# Designing a minibinder against a bacterial acyl-CoA thioester hydrolase

Target sequence: MHTLPIQLRFNDIDTMGHVNNAVIMEFFDLGKARFFHECGFDTDMEDFTVMVVHVEVDFRGQIHLYDNVSVETAVERVGNKSLHLFQRVVKADGTLCAECRTVMSGYSRSAGTSAAIPDAVRALLTA

Starting binder, 63 residues: GKTITIELPLSDDVEVTVKITDEDGGKRVILDFRSTDDDDDFPFDPFFFRRFLYRFLYPFLRN

Here is the predicted structure of the unmutated complex.
Amino acid sequence: MHTLPIQLRFNDIDTMGHVNNAVIMEFFDLGKARFFHECGFDTDMEDFTVMVVHVEVDFRGQIHLYDNVSVETAVERVGNKSLHLFQRVVKADGTLCAECRTVMSGYSRSAGTSAAIPDAVRALLTA
Amino acid sequence: GKTITIELPLSDDVEVTVKITDEDGGKRVILDFRSTDDDDDFPFDPFFFRRFLYRFLYPFLRN
């Protein structure tokens, strides 16, 4: 489970006094990006990349400005052409704020279509 | 719970279906991305269009 501490900003808080749920979705995206970067999977510069095809988010609890929160990211499974991620946003005290499941499809830029996940990429995601 | 369904074009070639459900214990959001065209297309970059999507959804997702 990869963990990314989140620096909350004043503007993350909406007029209801809590972090807006759309901002929490941004936290999940940052968690994905950091996870790929740290495992060595370069989605920006290589011909092979992954593209989001499905996202499910369950919002379970509110986040306030002075809460300490982190995004946790794990690979649930790697199919032939699909990558399945599970993520949570949690407070330092263990409170579950949100859960996210993402399905991504492998894609080749040069071929312009879906692609099987290369063995080298599979190894990076599952190491 | 009540479900709002929104269909949004993200580019000429990509659409997203957004379903927002109010449930006991919180909201649930489902995003389904699909291609609208099989022509020679530029690759969809989900990071680029995601900023527009979340800004559009912001008022629907107040907590």

The site on the target includes a strand running from Met51 to Phe59, a helix bearing Met25, Glu26 and Asp29, and loop residues around Asn20. The binder's third strand pairs with the target strand through backbone hydrogen bonds, while its helix lies against the target's helix and loop.

All structures and binding effects described here come from computation, and none has been measured. Each mutant is built on the best design so far and compared with it. Replacements always refer to the binder.

## 1. How does K27M + Y58H fare?

Prediction: It scores about level with the starting design, which stays in place. Met27 keeps the backbone hydrogen bond to target Phe59 and adds nonpolar contact with it. His58 still touches target Asn20 and Ala22 but loses Asp14. Gain and loss may cancel.

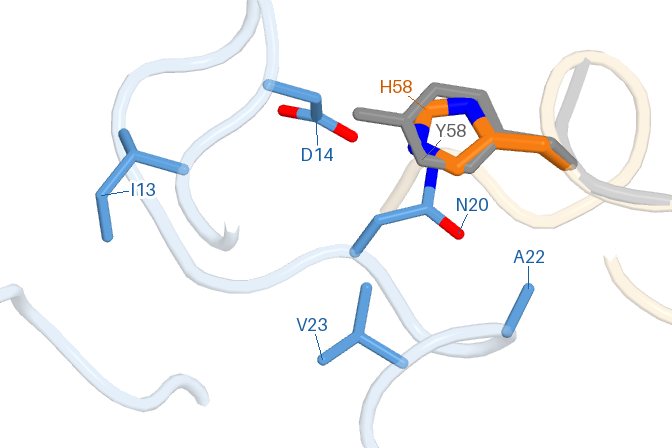
Y58H near target Asp14, Asn20 and Ala22, with the old side chain gray, the new one orange and target residues blue. In every panel, a dashed line is a polar contact in that particular model; some don't hold up in repeat predictions, and the text doesn't count them.

## 2. What does V29L + F42L + P43T do?

Prediction: These replacements are expected to enhance affinity, and all are carried forward. Leu29 meets target Met25 and Phe59, as valine did, while Leu42 only skims the target. Thr43 forms a backbone hydrogen bond to target Tyr107, and binder Asp41 gains hydrogen bonds to target Ser114. Removing proline may let this loop settle against the target, though no replacement is tested alone.

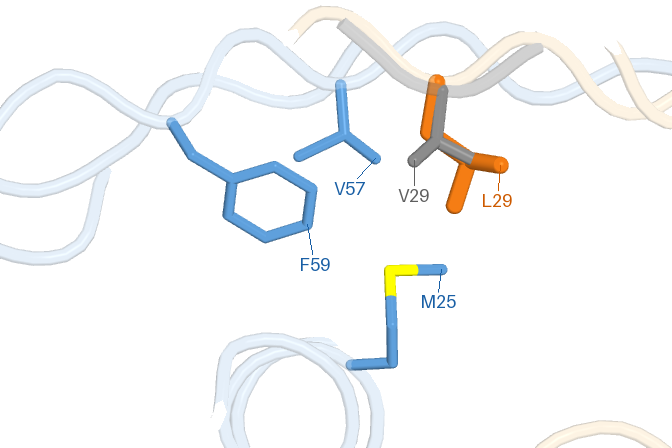
V29L beside target Met25, Val57 and Phe59.

## 3. What happens with D41E + F47E?

Prediction: The mutant scores below the best design so far. Asp41 hydrogen-bonded to target Thr113 and Ser114, and the longer glutamate loses both, suggesting that charge alone is not enough. Glu47 reaches target Met51 and Val52, which Phe47 did not hold, but binder Phe33 loses Val52.

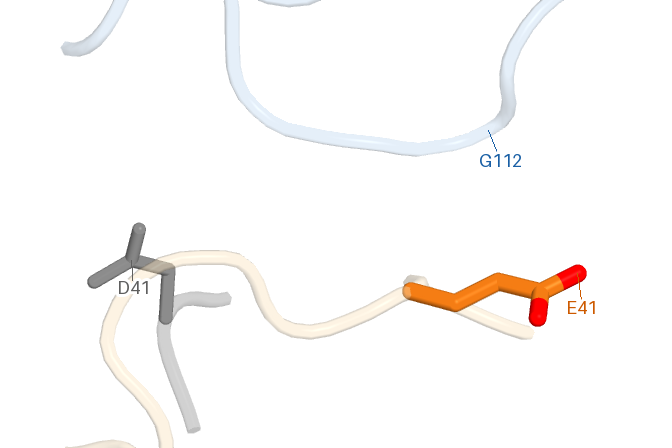
D41E near target Gly112, with the old binder laid onto the new pose.

## 4. How does F47E + R62A compare?

Prediction: Reduced affinity is expected. Alanine gives up Arg62's salt bridge with target Asp14 and its contact with Met16. Glu47 again hydrogen-bonds to the backbone of target Val52, and binder Phe33 again loses that valine. Either replacement could be responsible.

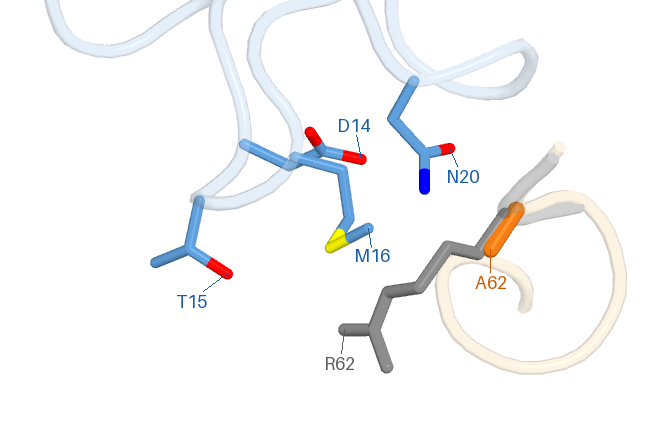
R62A near target Asp14, Met16 and Asn20.

## 5. What is the effect of L29D + I30F?

Prediction: This mutant scores far below the best design so far, and its position on the target cannot be modelled reliably. Leu29 lay against target Met25 and Phe59, a greasy patch where a carboxylate would probably be costly to bury. Ile30 only grazed the target strand, but its replacement may also contribute.

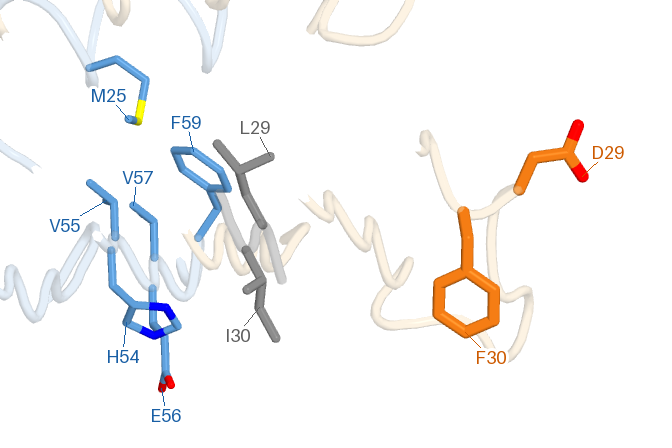
L29D + I30F laid onto the earlier design's pose, near target Met25 and His54 to Phe59.

## 6. Where does R28K + F47E + R50F rank?

Prediction: Affinity is expected to stay about the same, and the best design so far stands. Lys28 preserves arginine's salt bridges with target Glu56 and Asp58, so either positive side chain seems to serve. Glu47 now pairs with target Lys32. Phe50 keeps contact with target Asp29 and adds Val52.

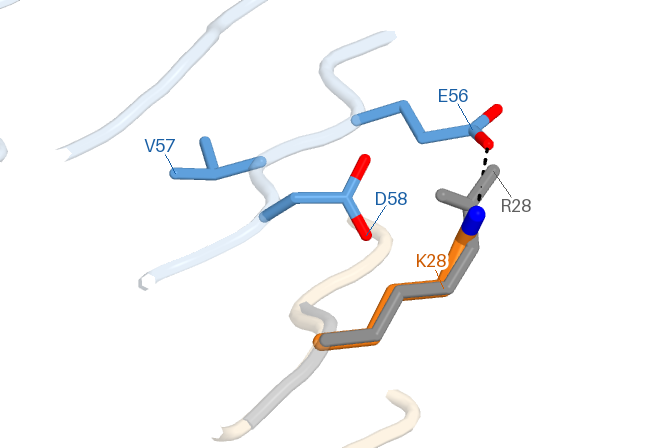
R28K beside target Glu56 and Asp58.

## 7. How does G26L + D45S fare?

Prediction: The pair is expected to reduce affinity. Leu26 reaches target Arg60, where glycine only brushed Phe59. The shorter Ser45 loses aspartate's contact with target Met51, and binder Asp41 loses its bond to the backbone of target Ser114. A looser loop could outweigh the added contact.

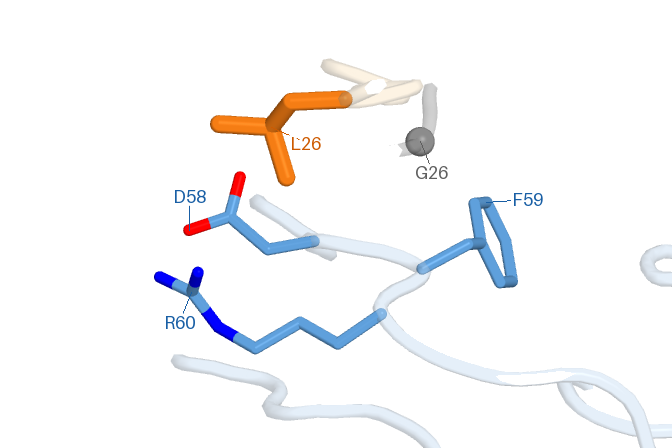
G26L near target Asp58, Phe59 and Arg60.

## 8. What does R28K + D45S + R50F do?

Prediction: It scores below the best design so far. Lys28 keeps the salt bridges, but Phe50 trades target Asp29 for Val52, Ser45 largely lets go of target Met51, and binder Asp41 loses a bond to target Ser114. Mutant 6 has F47E in place of D45S and holds level, which casts suspicion on Ser45 without isolating it.

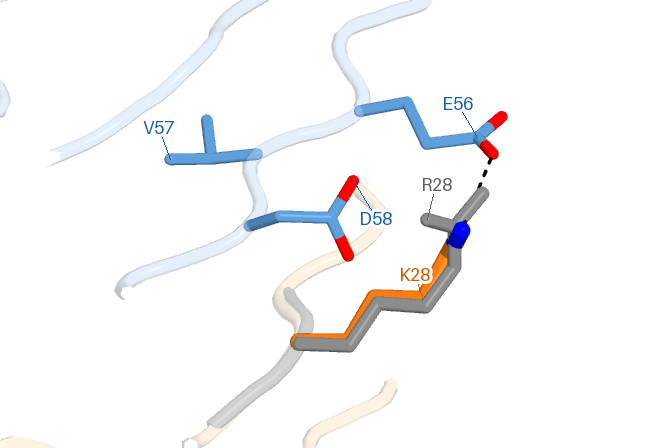
R28K with target Glu56, Val57 and Asp58.

## 9. What happens with L31Y + D41A + L42S?

Prediction: A large reduction in affinity is expected. Tyr31 keeps leucine's hold on target Val55 and adds Met25, but binder Phe33 loses its side-chain contact with target Val52 and Val53, perhaps through crowding. Ala41 cannot make aspartate's side-chain hydrogen bonds, and Ser42 loses even leucine's light contacts.

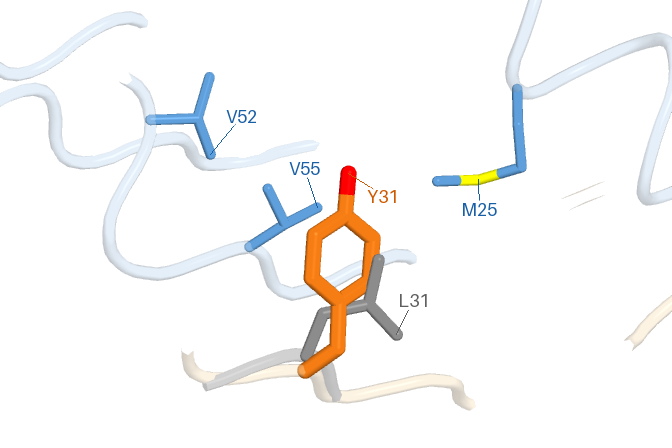
L31Y among target Met25, Val52 and Val55.

## 10. How does K27T + F33M + D41N compare?

Prediction: The mutant scores far below the best design so far. Thr27 adds side-chain contact with target Phe59, but binder Leu29 loses Phe59 and Met25. Met33 keeps the backbone pairing without the ring's contacts to target Val52 and Val53. Asn41, similar in size to aspartate but uncharged, no longer holds target Thr113 or Ser114. The strand pairing alone appears insufficient.

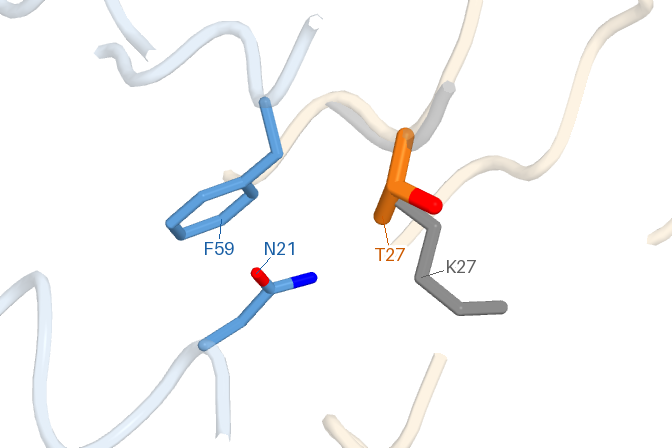
K27T near target Asn21 and Phe59.

## 11. Where does F44H + R50F rank?

Prediction: Below the best design so far is where this one scores. His44, like phenylalanine, only brushes target Met51, while Phe50 keeps target Asp29 and adds Val52. The contacts do not explain the decline.

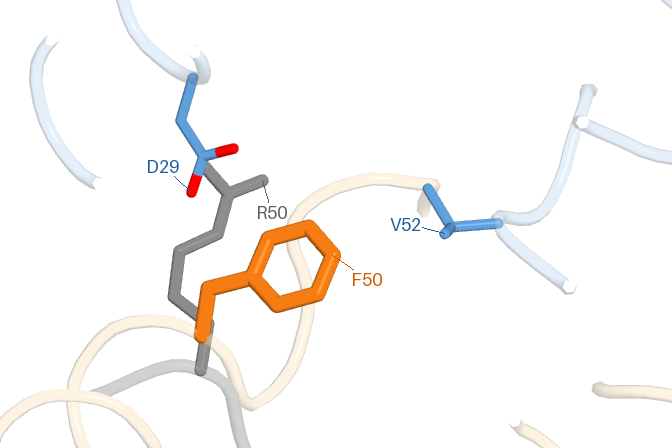
R50F beside target Asp29 and Val52.

## 12. What is the effect of G26L + F47E?

Prediction: These replacements are expected to reduce affinity. Leu26 makes only glancing contact with target Asp58 to Arg60. Glu47 bonds to the backbone of target Val52 while binder Phe33 loses that residue, as in mutants 3 and 4. This exchange may be unfavorable, since mutant 6 carries Glu47 without it and holds level.

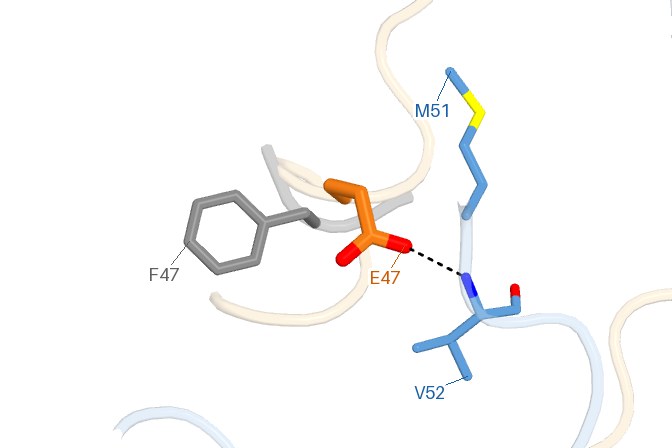
F47E beside target Met51 and Val52.

## 13. How does F44Y + P46Y fare?

Prediction: It scores above the best design so far, and both replacements are carried forward. The old side chains only skimmed the target. Tyr44 rests against target Met51 and hydrogen-bonds to the backbone of Val52. Tyr46, on the binder helix, touches target Val52 and hydrogen-bonds to Asp29. Binder Arg50 gains a salt bridge with target Glu26, although Asp41 loosens its hold on target Ser114. Tyrosine plausibly suits this mixed surface by offering both a ring and a hydroxyl.

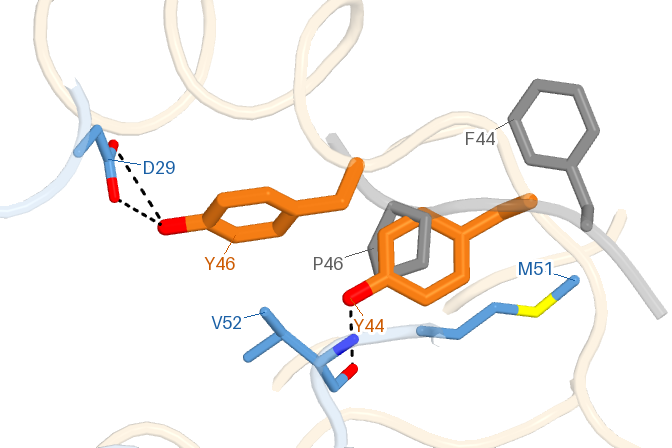
F44Y + P46Y beside target Asp29, Met51 and Val52.

## 14. What does L29M + D32W + Y44F do?

Prediction: The mutant is expected to reduce affinity relative to mutant 13. Met29 reproduces leucine's contacts, and Trp32 keeps a hydrogen bond to target His54 while lying against it. Phe44, lacking the hydroxyl, loses the bond to target Val52 and most contact with Met51. That is the clearest loss, though the other replacements may contribute.

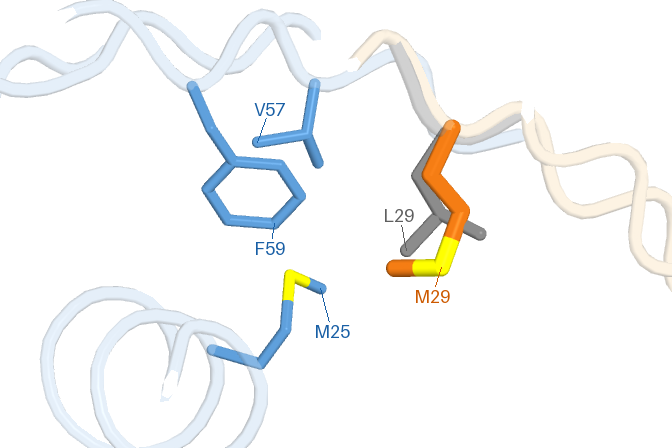
L29M beside target Met25, Val57 and Phe59.

## 15. What happens with Y46P + R62A?

Prediction: This pair scores below the best design so far. Restoring proline removes Tyr46's contacts with target Asp29 and Val52, and binder Arg50 loses its salt bridge with target Glu26. Ala62 gives up target Met16. The result fits a useful role for Tyr46, but R62A also appears in lower-scoring mutant 4.

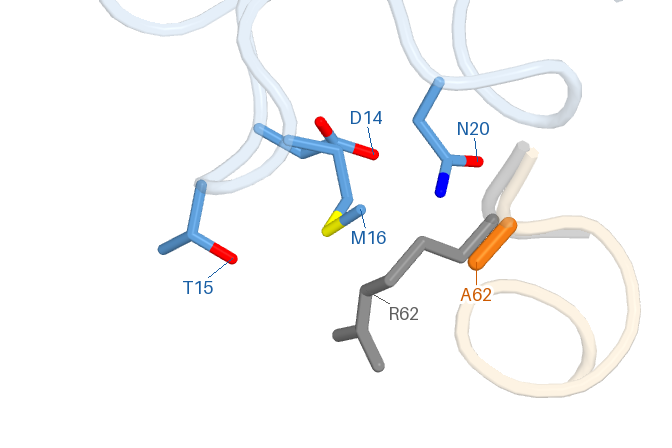
R62A with target Asp14, Thr15, Met16 and Asn20.

## 16. How does D32L + F33K + D41S compare?

Prediction: Affinity is expected to be sharply reduced. Leu32 cannot make aspartate's hydrogen bond to target His54, and Ser41 loses target Thr113 and Ser114. Lys33 brings a charge to a nonpolar patch, keeping target Val53 but losing Val52. Binder Tyr44 also loses its contacts, so the disruption seems to spread.

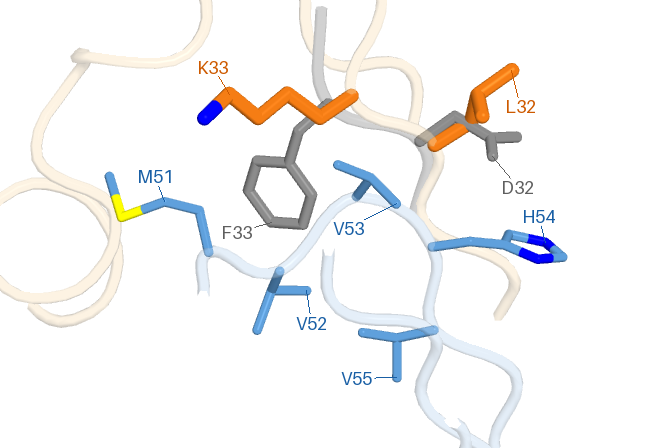
D32L + F33K along target Met51 to Val55.

## 17. Where does I30V + F33H rank?

Prediction: It scores far below the best design so far. Val30 is a modest change that adds contact with target Glu56. The smaller, more polar His33 keeps target Val53 but loses Val52. Binder Tyr44 and Tyr46 also lose their hydrogen bonds to the target, suggesting that Phe33 helps position them.

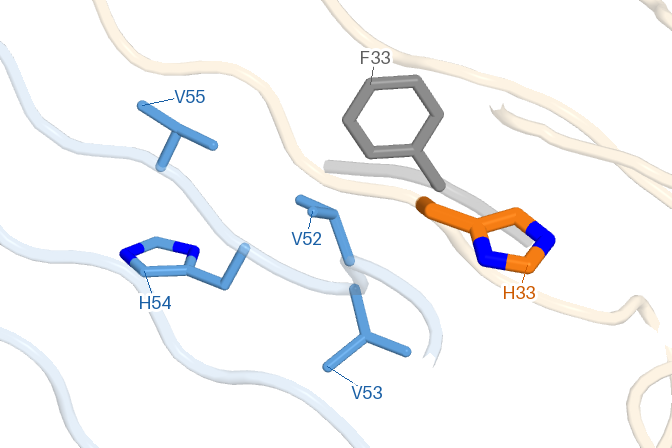
F33H beside target Val52 to Val55.

## 18. What is the effect of D32L + F33L + L42M?

Prediction: The replacements are expected to reduce affinity. Leu32 touches target His54 without the hydrogen bond, and Met42 adds target Met51 to leucine's contact with Val53. Leu33 misses target Val52, but the binder's Tyr44 and Tyr46 keep their bonds. Branched, nonpolar leucine may substitute for phenylalanine better than methionine, lysine or histidine, though the accompanying replacements differ.

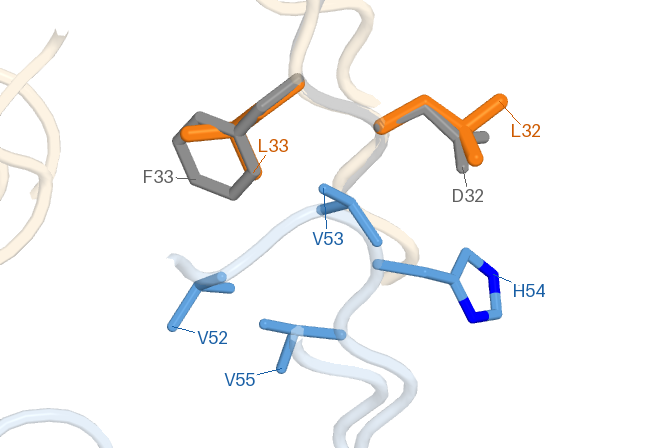
D32L + F33L along target Val52 to Val55.

## What the target wants from a binder

The best design overall is mutant 13, which carries V29L + F42L + P43T + F44Y + P46Y. It scores above the starting design, and its interface is predicted with confidence.

Final binder: GKTITIELPLSDDVEVTVKITDEDGGKRLILDFRSTDDDDDLTYDYFFFRRFLYRFLYPFLRN

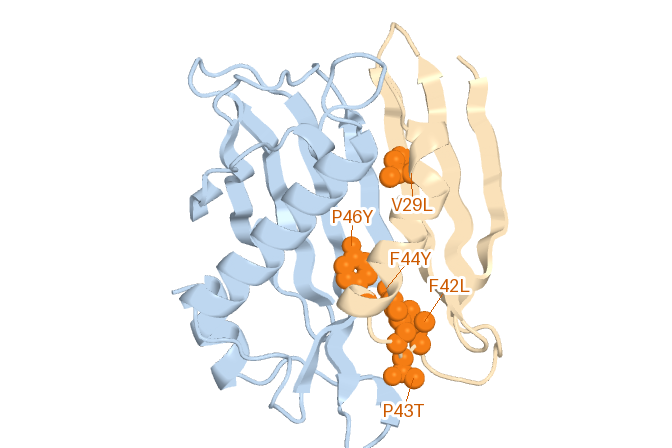
The final complex, with the target pale blue, the binder pale orange and side chains that differ from the start as orange spheres.

The predictions favor a binder strand paired with the target's Val53 to Phe59 and lined with nonpolar side chains: Leu29 against target Met25 and Phe59, Leu31 against Val55, and Phe33 against Val52 and Val53. Between these, binder position 28 suits a positive charge facing target Glu56 and Asp58, and binder Asp32 hydrogen-bonds to target His54.

In the binder loop, they favor Asp41 near target Thr113 and Ser114, Thr43 near Tyr107, and Tyr44 at Met51 and Val52. On the binder helix, Tyr46, Arg50 and the unvaried Tyr54 gather around target Asp29, while Tyr58, Leu61 and the following Arg62 cover the target region from Asp14 to Ala22.

The predictions argue against a charge at binder position 29, replacing Phe33 or Asp41, and removing the hydrogen-bonding tyrosines at 44 and 46. Because every mutant combines replacements, each of these preferences remains an inference.